# Fitting a minibinder to a DUF3846 domain-containing protein

The binder covers a helix and its flanking loops on the target, a DUF3846 domain-containing protein. This surface mixes hydrophobic side chains, charged groups and exposed backbone.

Target sequence: MSTTCTALIVPARLSQPVRTETIIPSLPTLQALVEGNIEAITRGEWHAYLNEEGKIINLPANIRAGHLFRETGLYLNDIFCGDVVFLGQGTHGEEADVPDYLIGLAEDLFDAQLSA

Starting binder, 84 residues: SYEEAIKKYEKVLKFLLKQEEFDQKTKNLIAQILWQAKLKFPKKKAKKLLNSIKELADWEEDIYSMIEELIEILEEEIEEEENN

In silico complex, binder last:
Amino acid sequence: MSTTCTALIVPARLSQPVRTETIIPSLPTLQALVEGNIEAITRGEWHAYLNEEGKIINLPANIRAGHLFRETGLYLNDIFCGDVVFLGQGTHGEEADVPDYLIGLAEDLFDAQLSA
Amino acid sequence: SYEEAIKKYEKVLKFLLKQEEFDQKTKNLIAQILWQAKLKFPKKKAKKLLNSIKELADWEEDIYSMIEELIEILEEEIEEEENN
């Protein structure tokens, strides 16, 4: 069975709108999306991938991802750098579609229409 | 007091905005300070600070856009607090 997921992508550069993409959530695909080696932040029904060296190589600060993290109850003090990819998490840790409520929250926070 | 802390933040932000070498590292330092100000100060005071810095940052698109986004976030949070 082909394994594709809907991802919510929050670019660091504000000139790039938040978007959804259907992806195969493989390591190479995730590395390409964040332009480097990945690290993960896990929160219940979702997790987020970002560049593990984003601060070190001075990728742009990601205000929208920081805001989204806090709106979901993840109160991190530092801002993250680089693009952020949100995916859902299955009961056995498998990749899944990003939850609909996270898409809706991003639409509300960032005045976006995230259509299929 | 918040007023004294805000003046210190404003002073540092103005200093960073005047750096002759204005690279991405400097932008990220500014972004971190703006983010911390948003988290630390009462929302209306943070908004006032951000508005004052916005006028000084109009020559730099990335910082200007970031300040506008942060102000919009603060405005929504203020409205939510006032509505419940």

All structures and binding effects here are computed, and only experiments could confirm them. Each mutant is made from the baseline, the best design so far, and compared with it.

## Helix 2 and the far end of helix 4

What happens with asparagine in place of Ala31, tyrosine in place of Trp35 and glutamate in place of Leu39, all on binder helix 2? Predicted binding is greatly reduced. Trp35 normally rests against target Gly66, Arg70 and Ile79 and hydrogen-bonds to the Asn77 backbone, while Leu39 meets Arg70 and Asn77. The mutant cannot be placed reliably, perhaps because this patch becomes too polar.

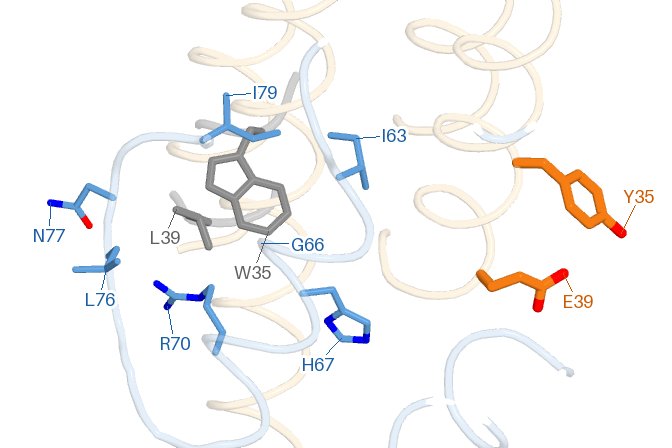
Tyrosine and glutamate (orange) in place of Trp35 and Leu39 (gray), overlaid on the baseline pose near target Arg70, Asn77 and Ile79 (blue). Dashes in these pictures mark polar contacts in a single prediction; a bond that most other predictions lack is treated as absent in the text.

How does the binder fare with phenylalanine in place of Gln24, aspartate in place of Lys25 and tyrosine in place of Asn28? It is predicted to bind far worse. Early in helix 2, Gln24 lies against target Asn58 and Pro60, Lys25 grazes Asn58, and Asn28 hydrogen-bonds to the backbone of Leu59 and Ala61. No dependable pose emerges, and rings may suit this loop less than amides do.

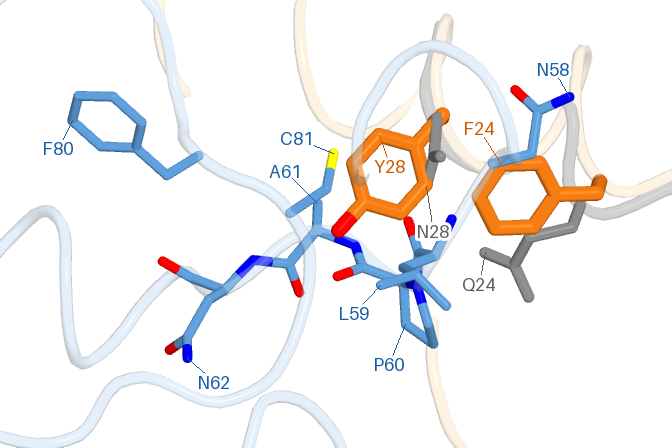
Tyr28 and Phe24, overlaid on the baseline pose beside target Asn58 through Ala61.

What about methionine in place of the binder's Ala31, alone? This is a much poorer predicted binder. Alanine only brushes target Ala61, so there is little contact to lose. A longer side chain may crowd the interface, though the mutant's placement is too uncertain to tell.

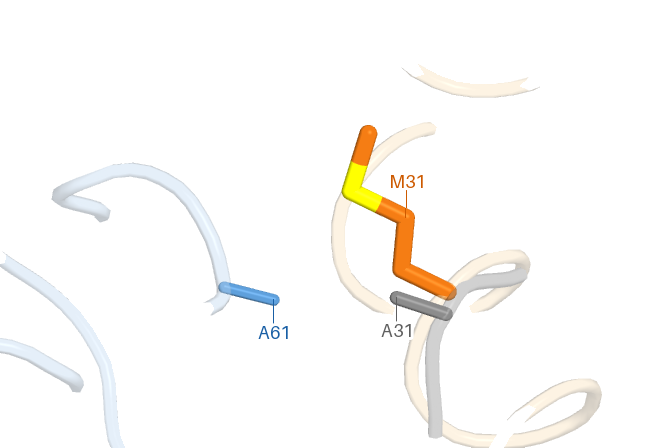
Met31, overlaid on the baseline pose near target Ala61.

What does alanine in place of Glu77 do on binder helix 4? Predicted binding is sharply reduced. Glu77 sits near target Glu71, so removing its charge ought to ease repulsion, yet the mutant finds no convincing pose. The contacts do not explain this.

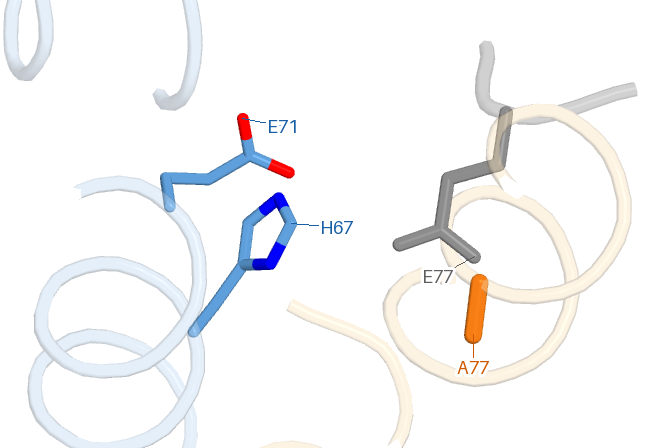
Ala77, overlaid on the baseline pose near target His67 and Glu71.

How does asparagine in place of the binder's Trp35 compare? It is predicted to bind much more weakly. Asparagine can donate a hydrogen bond, but cannot span target Gly66, Arg70 and Ile79 as the indole ring does. The lack of a settled pose suggests that this broad ring is an anchor.

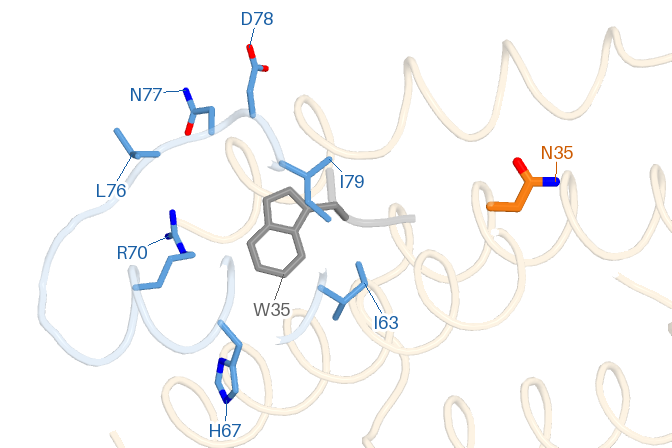
Asn35, overlaid on the baseline pose near target Arg70, Asn77 and Ile79.

## The target loop around Pro60

What follows from leucine in place of the binder's Gln24? Predicted binding is greatly reduced. Glutamine lies along target Asn58 and Pro60, whereas the leucine mutant has no reliable placement. A branched hydrocarbon may be a poor match for this partly polar loop.

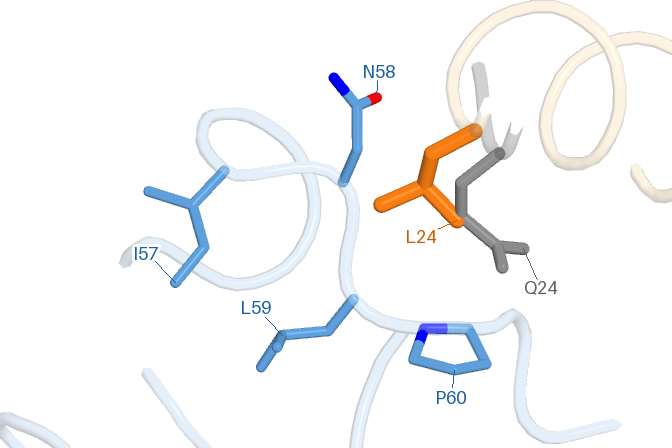
Leu24, overlaid on the baseline pose beside target Asn58 and Pro60.

And histidine in place of the same Gln24? The mutant is predicted to bind far worse, again with an uncertain pose. Histidine is polar, so polarity alone seems insufficient beside target Asn58 and Pro60. Glutamine's flexible shape may matter too.

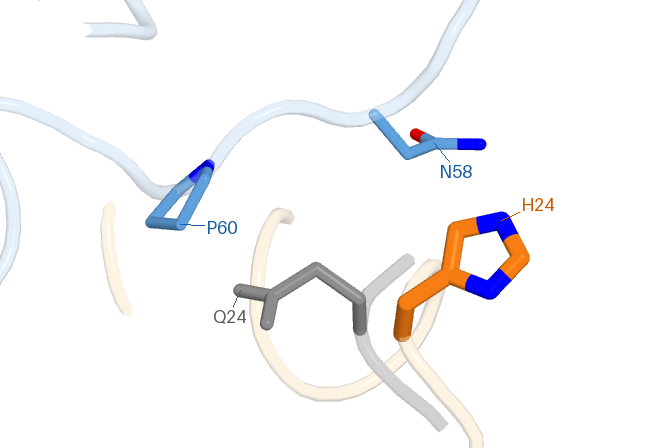
His24, overlaid on the baseline pose beside target Asn58 and Pro60.

What if the binder has tyrosine in place of Lys25 and isoleucine in place of both Asn28 and Ser65? It is a far poorer predicted binder, with no trustworthy pose. Lys25 and Ser65 only skim target Asn58 and Leu14, respectively. Isoleucine cannot reproduce the side-chain hydrogen bonds from Asn28 to the target backbone, a plausible cause that this combination cannot isolate.

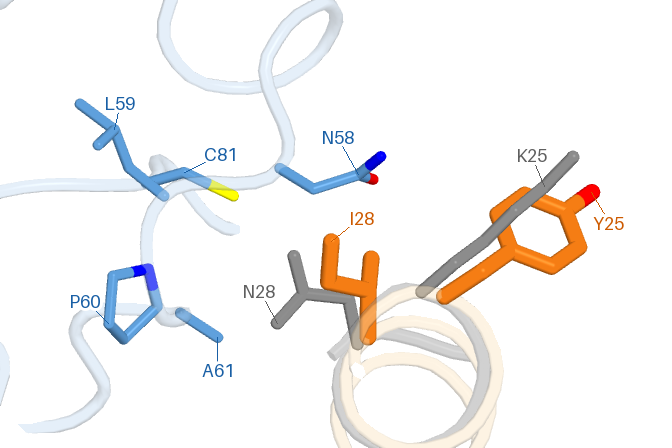
Ile28 and Tyr25, overlaid on the baseline pose near target Asn58, Leu59 and Ala61.

## Helix 4 and neighbouring helix 2

Does valine in place of the binder's Ile73 matter? Predicted binding is essentially unchanged, and the baseline stays. Both branched side chains reach target His67. Binder Trp35 and Lys38 also gain contact with that histidine, while binder Glu69 loses target Leu14.

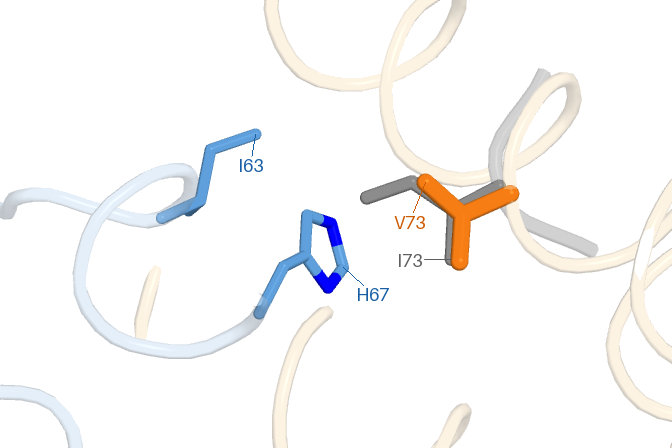
Valine in place of Ile73, near target Ile63 and His67.

What about valine in place of the binder's own Ile63, also on helix 4? Predicted binding is improved, and Val63 joins the baseline. Neither residue steadily touches the target, but binder Glu69 gains contact with target Arg64. The smaller side chain may let the helix settle differently.

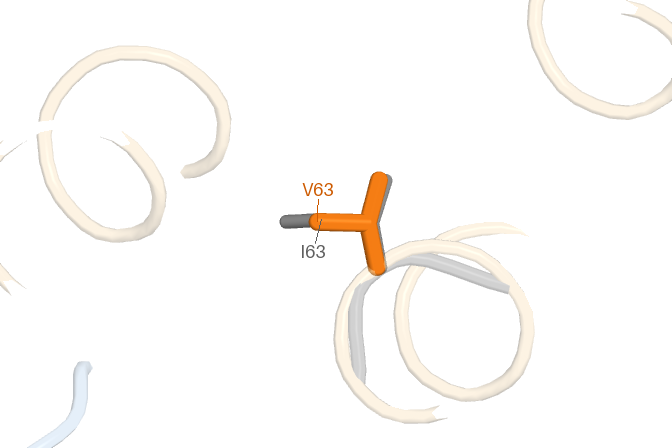
Valine in place of binder Ile63, with no target residue close enough to draw.

How does aspartate in place of the binder's Glu69 fare? The modelled interface deteriorates markedly. Glutamate lies against target Leu14 and Arg64, while aspartate meets target Ile63 and hydrogen-bonds to His67. Binder Trp35 and Leu39 lose contact with target Ile63 and Asn77, respectively. The shorter side chain may hold its charge too near hydrophobic surface.

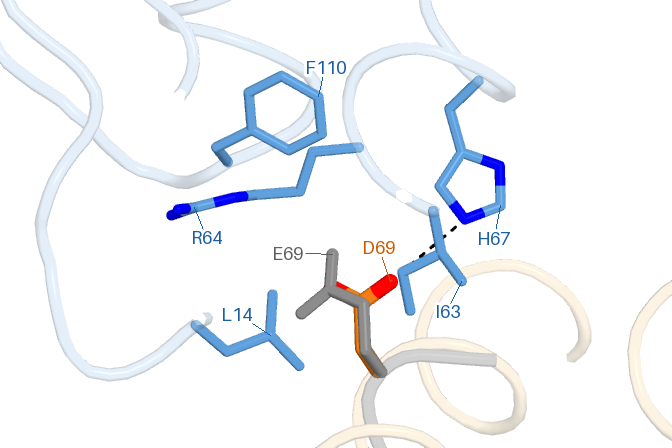
Aspartate in place of Glu69, among target Leu14, Ile63, Arg64 and His67.

What comes of asparagine in place of Lys25, lysine in place of Gln32 and histidine in place of Trp35 on binder helix 2? Predicted binding is greatly reduced, and the pose is uncertain. In the baseline, Lys25 meets target Asn58, and Gln32 hydrogen-bonds to target Asp78 and the Ile79 backbone. Shrinking Trp35 could suffice as an explanation, given the earlier asparagine mutant.

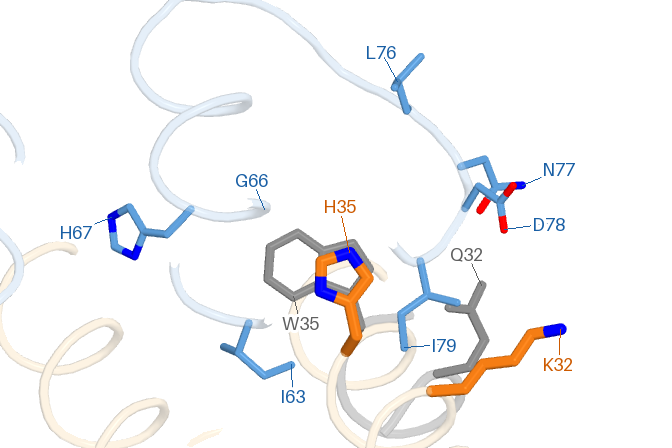
His35 and Lys32, with target Asn77, Asp78 and Ile79.

What if the binder carries aspartate in place of Leu17, leucine in place of Ala31 and alanine in place of Glu72? It is predicted to bind much worse. Leu31 merely grazes target Ala61 and Ile63, while binder Trp35 loses its backbone hydrogen bond and Leu39 loses target Arg70. Bulk at position 31 may displace the helix. Positions 17 and 72 make no steady target contact but could affect the fold.

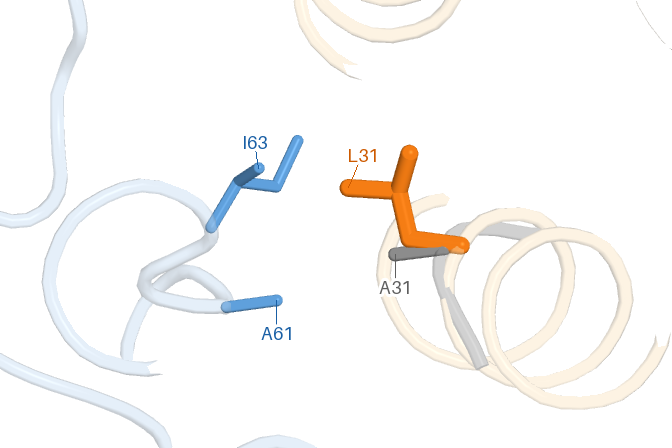
Leucine in place of Ala31, near target Ala61 and Ile63.

How does the binder respond to aspartate in place of both Glu20 and Ser65, with alanine in place of Glu69? Predicted binding is about unchanged, so none is kept. Loop position 20 makes no lasting contact, and positions 65 and 69 only brush target Leu14. Binder Gln32 also loses its hydrogen bonds, suggesting that neither these nor Glu69 contribute much overall.

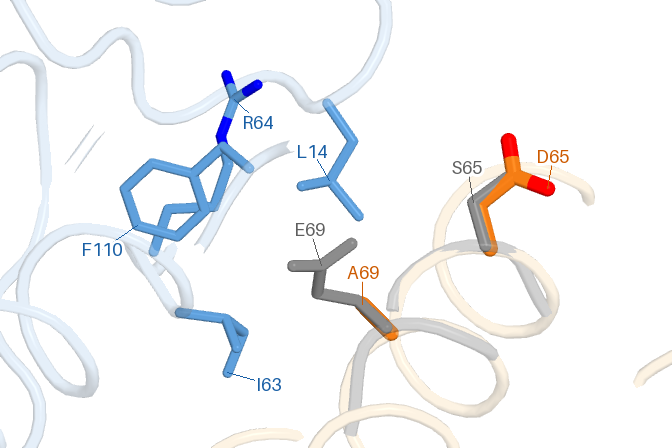
Ala69 and Asp65, with target Leu14 and Arg64.

And phenylalanine in place of the binder's Glu69? The mutant is predicted to bind more tightly and becomes the baseline. Where glutamate meets target Leu14 and Arg64, the ring nestles against target Ile63, Arg64 and Phe110. It probably covers hydrophobic surface that alanine cannot reach and that acidic side chains suit less well.

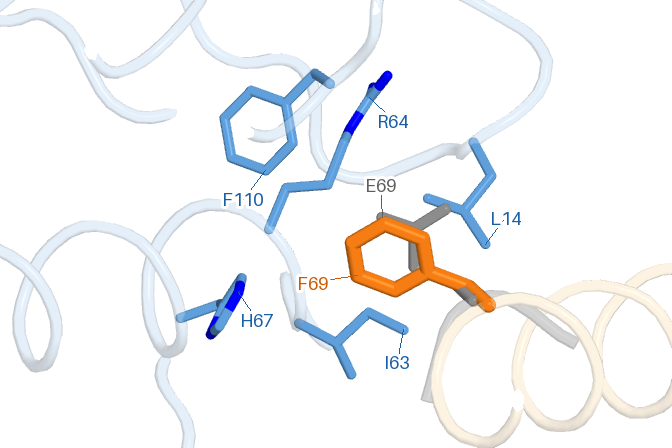
Phenylalanine in place of Glu69, beside target Ile63, Arg64 and Phe110.

## The polar rim and beyond

What happens on binder helix 2 with tryptophan in place of Asn28, glutamate in place of Gln32 and valine in place of Gln36? The modelled interface deteriorates severely. Trp28 reaches target Lys55 and Cys81 and keeps the backbone hydrogen bond to Leu59, but loses the one to Ala61. Val36 gives up a bond to the target's Asn77 backbone, and Glu32 only skims target Ile79. The added packing apparently cannot offset the losses.

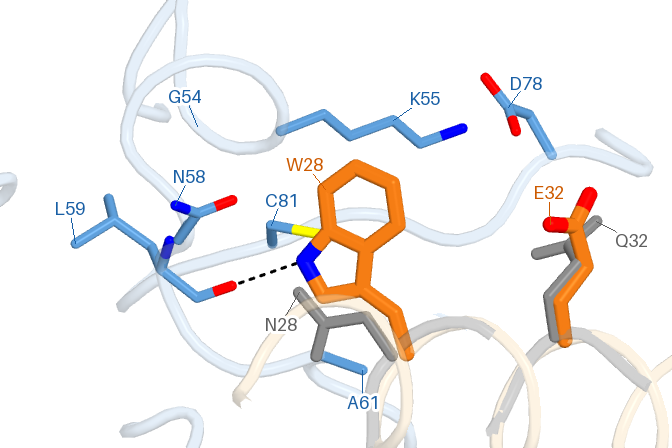
Trp28 and Glu32, with target Lys55, Leu59, Asp78 and Cys81.

What about isoleucine in place of Gln24, asparagine in place of Gln36 and tryptophan in place of Asp62 on the binder? Predicted binding is sharply reduced, with no reliable pose. The mutations remove Asp62's salt bridge to target Arg13, shorten the amide that reaches target Asn77 and replace the glutamine beside target Pro60. Any of these could contribute.

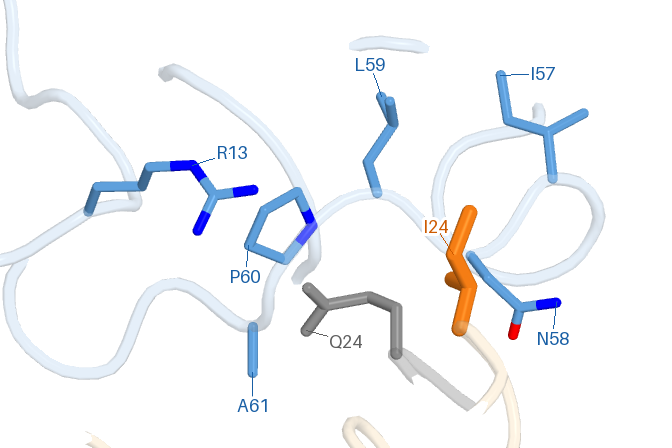
Ile24, overlaid on the baseline pose near target Asn58 and Pro60.

How does the binder fare with lysine in place of Glu4, aspartate in place of Glu55 and arginine in place of Trp59? It is a better predicted binder, and all three are kept. They lie in helix 1, helix 3 and a loop, without steady target contact before or after. Binder Phe69 gains contact with target Leu14, so the benefit may be indirect, and no single mutation can be credited.

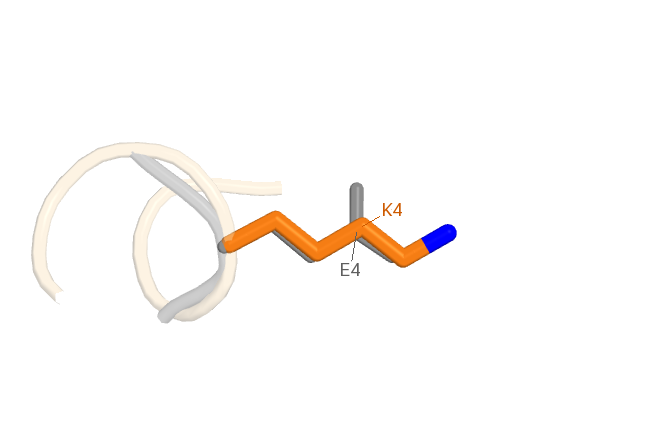
Lysine in place of Glu4, with no target residue close enough to draw.

## The whole interface

The best design carries Lys4, Asp55, Arg59, Val63 and Phe69, and is predicted to bind far better than the start, with a confidently modelled interface.

Final sequence: SYEKAIKKYEKVLKFLLKQEEFDQKTKNLIAQILWQAKLKFPKKKAKKLLNSIKDLADREEDVYSMIEFLIEILEEEIEEEENN

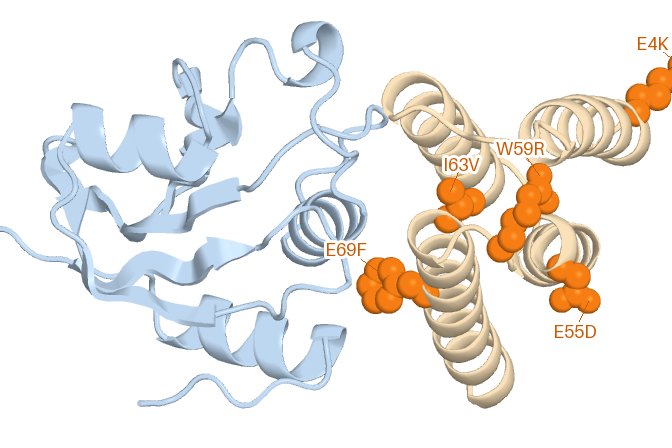
The final complex, with the target pale blue, the binder pale orange and the changed side chains as orange spheres.

The predictions favor two aromatic anchors on the binder: Trp35 across the target helix and Ile79, and Phe69 against target Leu14, Ile63, Arg64 and Phe110. Binder Leu39, Met66, Leu70 and Ile73 add hydrophobic packing, with valine tolerated at 73. Around them, the favored design keeps Gln24 beside target Pro60, the amides of Asn28 and Gln36 bonded to target backbone, and Asp62 paired with target Arg13, although positions 28, 36 and 62 are changed only in combinations.

The predictions argue against shrinking the binder's Trp35, enlarging Ala31, putting hydrophobic or ring side chains at 24, using aspartate at 69 or trimming Glu77 to alanine.